# Nanobody changes against the molecular chaperone Tir

The target is the molecular chaperone Tir from unclassified Verrucomicrobiota; the binder is a nanobody, and each chain is numbered sequentially from its first residue.

Target sequence: MITDAVQQFCQQYGLSGVSMEEGASLNLIIDSIGTLQLDHKAPHFLIGLSKKVENPYLLNARKILARAHFKEPRIKPLHAQLHDDILGFYFIFEEQEIDPSVLSNALDSLTELMSQVFESL

Starting nanobody sequence: QVQLQESGGGSVQAGGSLKLSCAASGRTSGISVMGWFRQAPGQDREFVATITYGGMKIYADSVKGRFTISRDNAKNTGYLQMNSLKPEDTAVYYCAAFVKGDDPNGLYDVYWGQGTQVTVSS

Co-folded model of the target and the binder:
Amino acid sequence: MITDAVQQFCQQYGLSGVSMEEGASLNLIIDSIGTLQLDHKAPHFLIGLSKKVENPYLLNARKILARAHFKEPRIKPLHAQLHDDILGFYFIFEEQEIDPSVLSNALDSLTELMSQVFESL
Amino acid sequence: QVQLQESGGGSVQAGGSLKLSCAASGRTSGISVMGWFRQAPGQDREFVATITYGGMKIYADSVKGRFTISRDNAKNTGYLQMNSLKPEDTAVYYCAAFVKGDDPNGLYDVYWGQGTQVTVSS
């Protein structure tokens, strides 16, 4: 089930034969957007987007945390991380929640947030 | 049905550049993704880069910053500019075209070219 969902999601981008068995991870470099990470560590599944920030001291941590913790009734909380000069945003799902539309919606949300942060710099 | 023909392969010294082309013919109006894969002897075919019809570009980590994918939708042609080539880039490079079928939850139909050899000597 989860491997099929990831395979269908990845084929939208021309990636065939992708398998996300338990313990697997996948990193994809998406030009202009960042690095997409998929990580399967049962019972959880992580989808995240990270991007290098040339001057991390310009980041407003309170603004980023407020946006990352924004709650909508139908959206899971986002997590934010800054490690050295890499800014990352992640969703952590339960395995049974994953299907292709969940993954696509998650990527759209991560992309929008990353764009908003970089526009405010 | 889609037919793909690669060109632009050859031999080059490490640090050199090559540009691959992939011309698509047949029922090309359905091609949603074009891409490049490569296969070294004794290895499985591996992802190199893909580009969607809308221009989103995706790369393997091993070619980040060195390769650039592009496509000309009017000519139904994809390109792979390969710079700073290394001996480990030596492989047969295959063009691929991904065509979405009628089932929105189904797998894409994938069409392959016959491949073009790229050899990078140290």

Everything said here about structure and binding is computed; none of it has been measured.

## M56F and N105H

The first design makes two changes to the starting nanobody. Met56, in CDR2, rests against the target's Tyr13 and Ile30. Asn105, in CDR3, makes a hydrogen bond to the target's Gln8 through its backbone. Our model estimated that M56F with N105H greatly diminished binding. No reliable placement emerges, so there are no new contacts to compare. A stiff aromatic ring may suit the space of flexible Met56 poorly, but the two changes cannot be separated. The starting nanobody remains the best design so far.

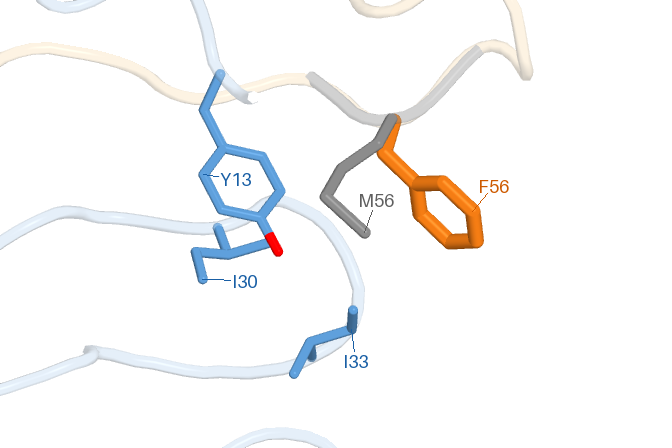
M56F laid onto the earlier design's pose, with the old side chain gray, the new one orange, and target residues Tyr13, Ile30 and Ile33 blue. The close-ups each come from a single predicted structure, whose polar contacts are dashed; only those that persist from model to model count as bonds in the text.

## T50L and Y108F

Thr50, in CDR2, uses its side chain to hydrogen-bond to the backbone of the target's Tyr13, and it also touches Gly14. Tyr108, in CDR3, lies against Gln11 and Gln12 and forms a backbone hydrogen bond to Gln11. According to the prediction, the T50L and Y108F variant binds the target far worse than the best design so far, which is kept. The modelled complex is too uncertain to read contacts from. Leucine has no hydroxyl with which to replace Thr50's hydrogen bond, a likely cost, though the share owed to Y108F is unknown.

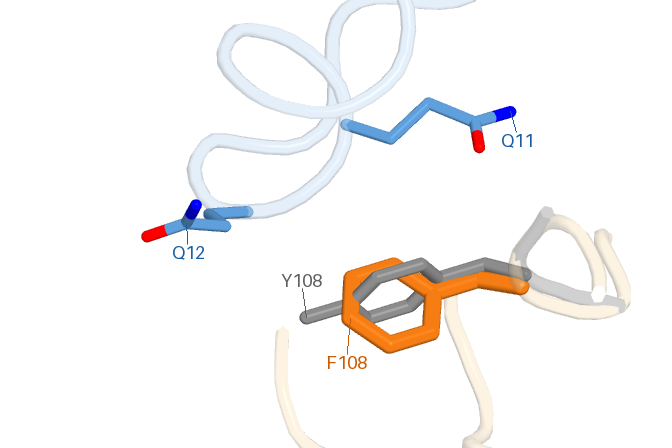
Y108F laid onto the earlier design's pose, with target residues Gln11 and Gln12.

## I58A and L107V

Both changes shorten a nonpolar side chain. Ile58, in CDR2, contacts the target's Tyr13 and Ile30; Leu107, in CDR3, contacts Gln7, Gln8 and Gln11 on a helix. Scored the I58A and L107V variant; predicted verdict: strongly detrimental. The starting nanobody stays in place. The variant has no dependable pose, but the shared loss of nonpolar bulk probably weakens the contact surface.

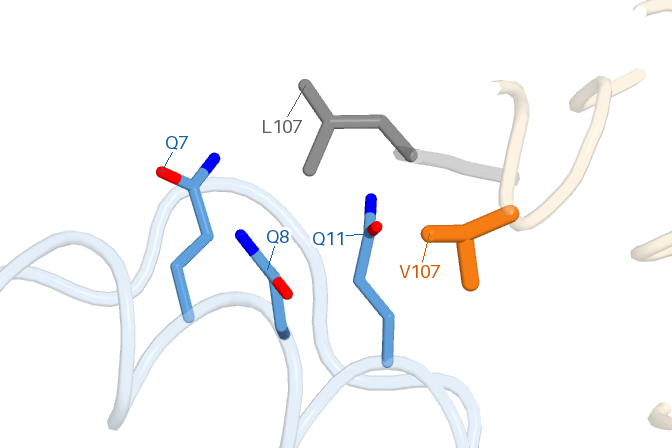
L107V laid onto the earlier design's pose, with target residues Gln7, Gln8 and Gln11.

## T50I and L107E

Here the same Thr50, with its side-chain hydrogen bond to the backbone of Tyr13, becomes isoleucine, while Leu107, set against the three glutamines, becomes glutamate. After T50I and L107E, the predicted affinity for the target is far lower, and neither change is carried forward. The model settles on no clear arrangement. Isoleucine cannot make the hydroxyl's hydrogen bond, and glutamate puts a charge where a nonpolar side chain sat; either or both could contribute.

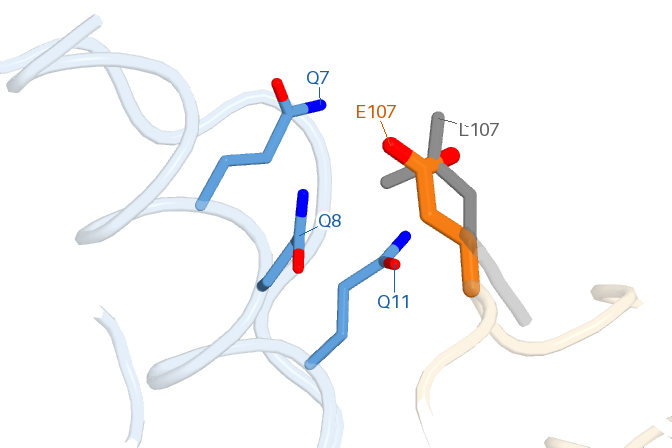
L107E laid onto the earlier design's pose, with target residues Gln7, Gln8 and Gln11.

## F98I and Y108I

Two aromatic residues of CDR3 become isoleucine. Phe98 covers the target's loop residues Gly14 and Ser16, and Tyr108 lies against Gln11 and Gln12. Consider F98I with Y108I, which is predicted to worsen binding severely. The best design so far is unchanged. With no trustworthy pose, the contacts cannot explain the result; losing two flat aromatic surfaces at once is a plausible cause.

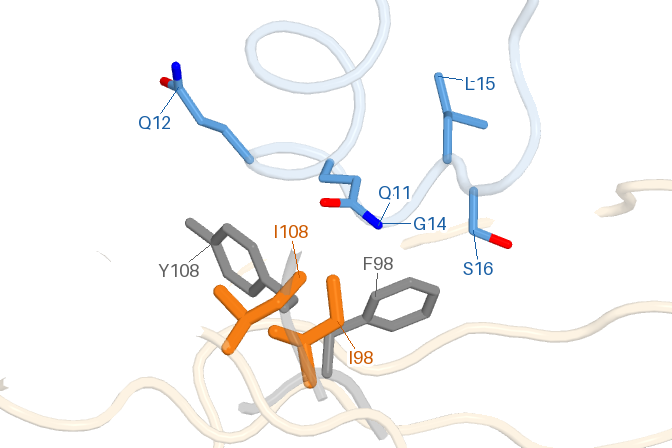
Y108I and F98I laid onto the earlier design's pose, with target residues Gln11, Gln12, Gly14, Leu15 and Ser16.

## V33K and N105L

Val33, in CDR1, is a small nonpolar residue against the target's Tyr13 and Gly14. Asn105 again contributes its backbone hydrogen bond to Gln8. Our model estimated that V33K with N105L greatly diminished binding, so both are dropped. The placement is again unresolved. Lysine's long, charged side chain is probably a poor substitute for compact Val33, although N105L may also matter.

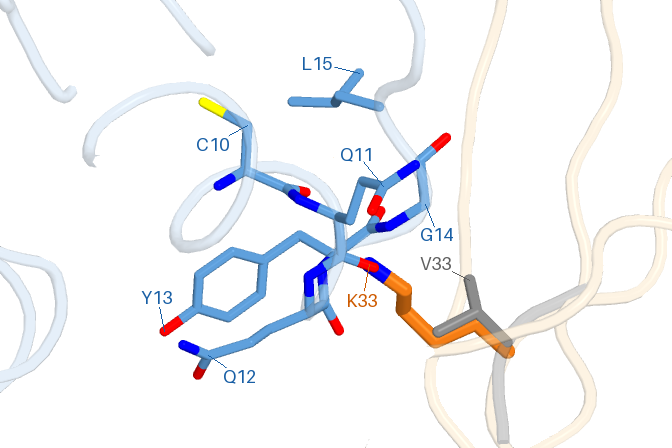
V33K laid onto the earlier design's pose, with target residues Cys10, Gln11, Gln12, Tyr13, Gly14 and Leu15.

## I58V

This design makes a single change at Ile58, the CDR2 residue touching Tyr13 and Ile30. According to the prediction, the I58V variant binds the target far worse than the best design so far, which still stands. No contacts can be read with confidence. Valine is slightly smaller than isoleucine, so reduced nonpolar contact is a reasonable inference, though the size of the drop is surprising.

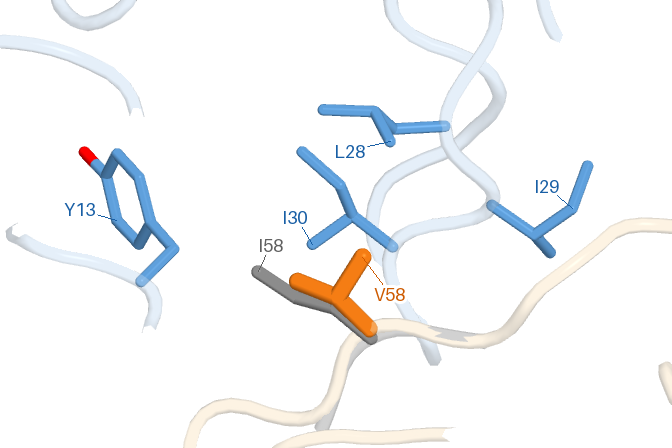
I58V laid onto the earlier design's pose, with target residues Tyr13, Leu28, Ile29 and Ile30.

## K57M

Lys57, in CDR2, pairs with the target's Asp31 through a backbone-to-backbone hydrogen bond. Scored the K57M variant; predicted verdict: strongly detrimental. Lys57 is retained. The pose is not resolved, and a side-chain change need not remove a backbone bond. Losing a positive charge close to acidic Asp31 may be part of the reason.

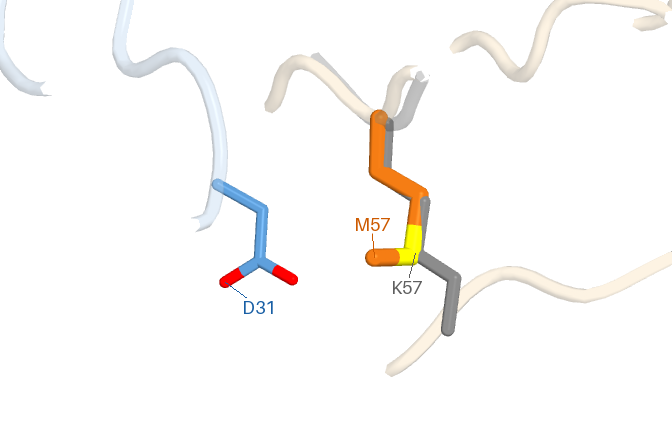
K57M laid onto the earlier design's pose, with target residue Asp31.

## M56S and I58L

Met56 and Ile58 both contact the target's Tyr13 and Ile30. One becomes a small polar serine, the other a leucine of the same size as isoleucine but different shape. After M56S and I58L, the predicted affinity for the target is far lower, and the starting nanobody remains the reference. The model gives no firm placement. Serine offers little nonpolar surface to Ile30, which may hurt, but I58L cannot be cleared of blame.

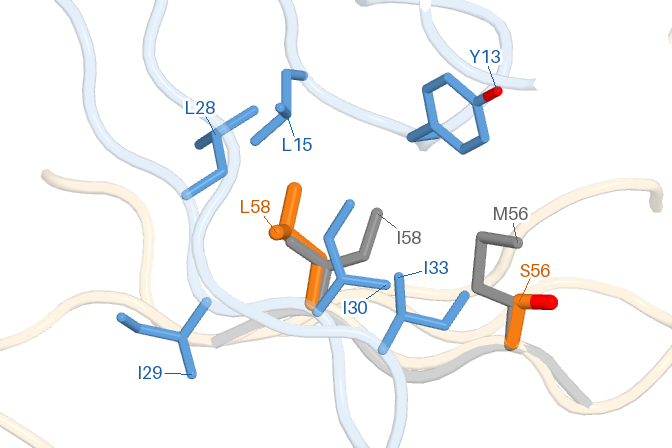
I58L and M56S laid onto the earlier design's pose, with target residues Tyr13, Leu15, Leu28, Ile29, Ile30 and Ile33.

## I58F

Ile58 now becomes phenylalanine, with no other change. Consider I58F, which is predicted to improve binding by a large margin. It becomes the best design so far, and Phe58 is carried forward. Phe58 keeps the contacts with Tyr13 and Ile30, while binder residue Phe47 gains contact with the target's Leu28 and Phe98 gains contact with Gln11. The larger aromatic side chain probably fills this nonpolar patch more fully.

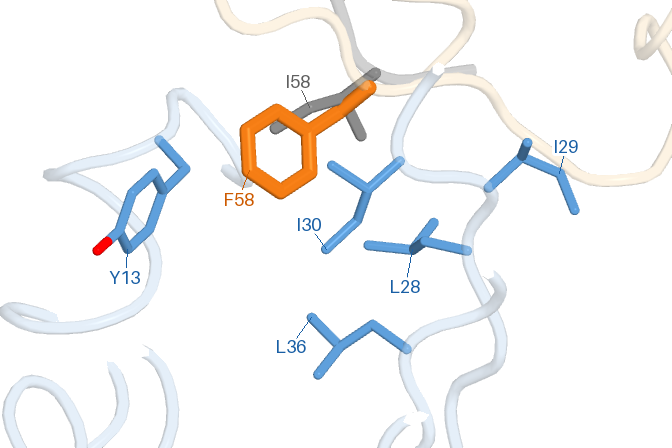
I58F, with target residues Tyr13, Leu28, Ile29, Ile30 and Leu36.

## Y108L

Built on Phe58, this design replaces Tyr108, which touches Gln11 and Gln12 and hydrogen-bonds to Gln11 through its backbone. Our model estimated that Y108L did not appreciably change binding, so Tyr108 stays. Leu108 keeps all of those contacts. Elsewhere, Met56 gains Ile33, while Val33 loses Gly14 and Leu107 loses Gln7. Leucine's nonpolar bulk seems an adequate stand-in for the ring here.

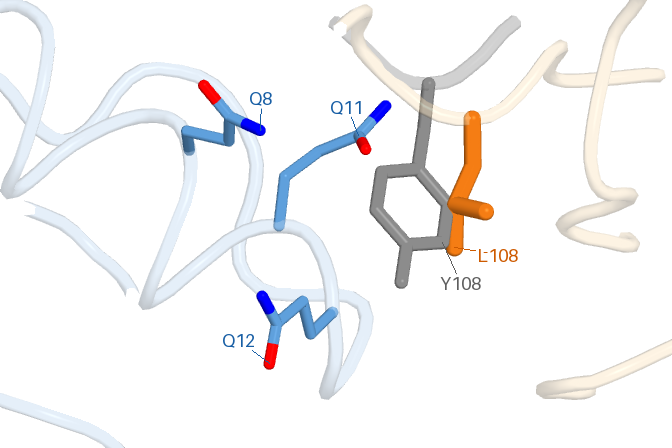
Y108L, with target residues Gln8, Gln11 and Gln12.

## T50S and F98Y

Thr50 still hydrogen-bonds to the backbone of Tyr13 and touches Gly14. Phe98 touches Gln11, Gly14 and Ser16. According to the prediction, the T50S and F98Y variant binds the target better than the best design so far and replaces it, so both changes are carried forward with Phe58. Ser50 preserves Thr50's contacts. Tyr98 preserves Phe98's and adds hydrogen bonds to the backbone of Gly14 and to Ser16. Tyrosine's added hydroxyl is the likeliest source of the gain, but T50S was not tested apart.

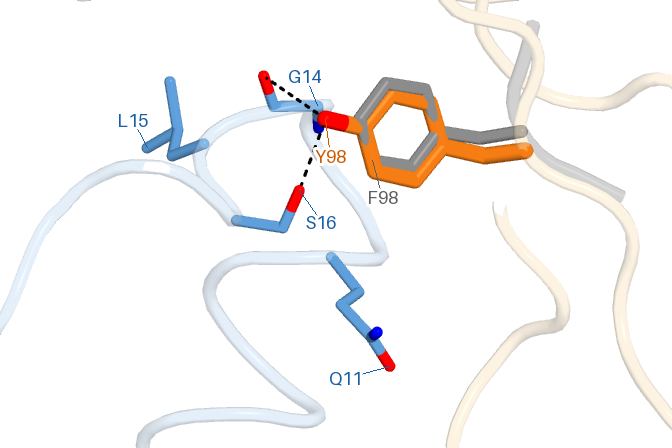
F98Y, with target residues Gln11, Gly14, Leu15 and Ser16.

## Y98W and P104S

Tyr98 carries the two hydrogen bonds just described, and Pro104, also in CDR3, makes a backbone hydrogen bond to Gln8. Scored the Y98W and P104S variant; predicted verdict: strongly detrimental. Tyr98 and Pro104 stay. Trp98 still touches Gly14 and Ser16 but loses Gln11 and both hydrogen bonds, and Ser104 has no steady contact. Val33 and Leu107 lose contacts too, while Lys57 gains one with Asp31. The missing hydrogen bonds probably contribute, in proportions the pair leaves open.

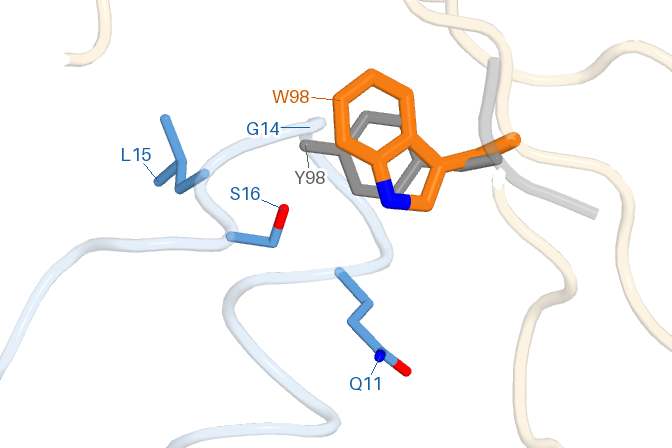
Y98W, with target residues Gln11, Gly14, Leu15 and Ser16.

## Y59P

Tyr59, in CDR2, forms a backbone-to-backbone hydrogen bond with the target's Ile29 and touches Asp31. After Y59P, the predicted affinity for the target is far lower, and Tyr59 is kept. Pro59 touches Ile29 and Asp31 but no longer has the hydrogen bond. Contacts from Phe47 to Leu28, Tyr98 to Gln11 and Pro104 to Gln8 also disappear, despite new ones from Met56 to Ile33 and Asp61 to Ile29. Proline's restricted backbone is the probable cause.

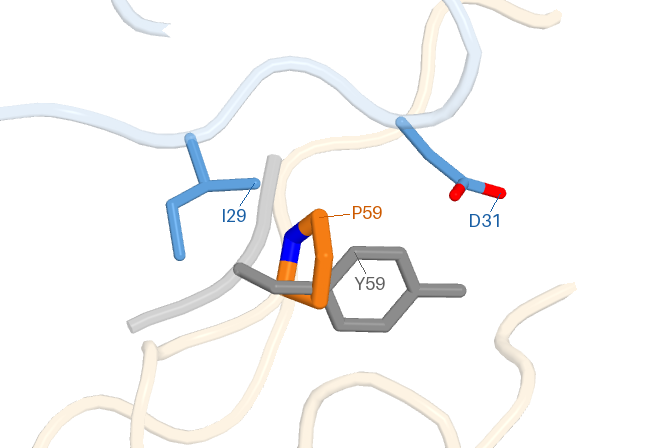
Y59P, with target residues Ile29 and Asp31.

## Y108P

In the best design so far, Tyr108 touches Gln8, Gln11 and Gln12 and keeps its backbone hydrogen bond to Gln11. Consider Y108P, which is predicted to worsen binding. Tyr108 therefore remains. Pro108 touches only Gln11, without the hydrogen bond; Tyr98 loses contact with Gln11 and Ser16, and Pro104 loses its hydrogen bond to Gln8. Proline's backbone limits again offer a likely reason.

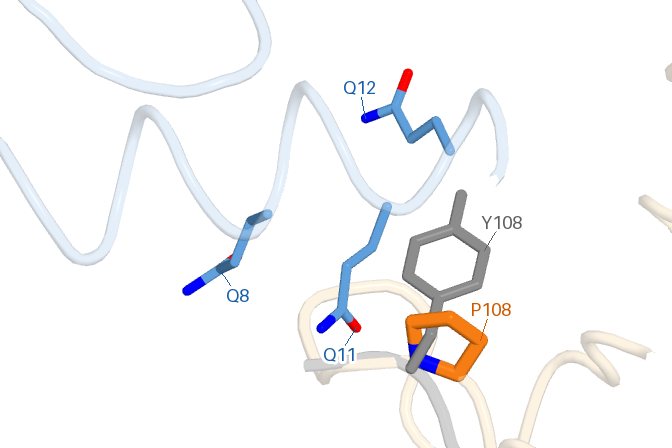
Y108P, with target residues Gln8, Gln11 and Gln12.

## The overall best design

The overall best design carries I58F, T50S and F98Y. It is predicted to bind far better than the starting nanobody, with moderate confidence in the modelled interface.

Final nanobody sequence: QVQLQESGGGSVQAGGSLKLSCAASGRTSGISVMGWFRQAPGQDREFVASITYGGMKFYADSVKGRFTISRDNAKNTGYLQMNSLKPEDTAVYYCAAYVKGDDPNGLYDVYWGQGTQVTVSS

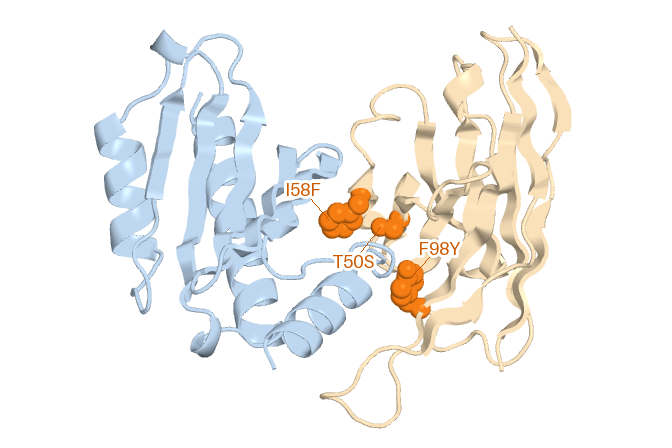
The whole final complex, with the target pale blue, the binder pale orange, and the side chains that differ from the start shown as orange spheres.

## What this target wants from a binder

The predictions favor a large aromatic side chain at position 58, against Tyr13 and Ile30. Phenylalanine helps there on its own, valine alone does not serve, and alanine and leucine fell short only in paired changes. At position 98, they favor an aromatic residue that can also hydrogen-bond to the Gly14 and Ser16 loop; tyrosine fits, though it arrived with T50S. Position 50 appears to need a small side chain with a hydroxyl to reach the backbone of Tyr13.

Backbone hydrogen bonds matter along both edges of the site. Proline is best avoided at 59, facing Ile29, and at 108, facing Gln11, where leucine is tolerated. Lysine is favored at 57, beside Asp31. The evidence is weaker at 33, 56 and 107, where every change came in a pair, but it leans toward keeping the nonpolar valine, methionine and leucine and avoiding charge at 33 and 107.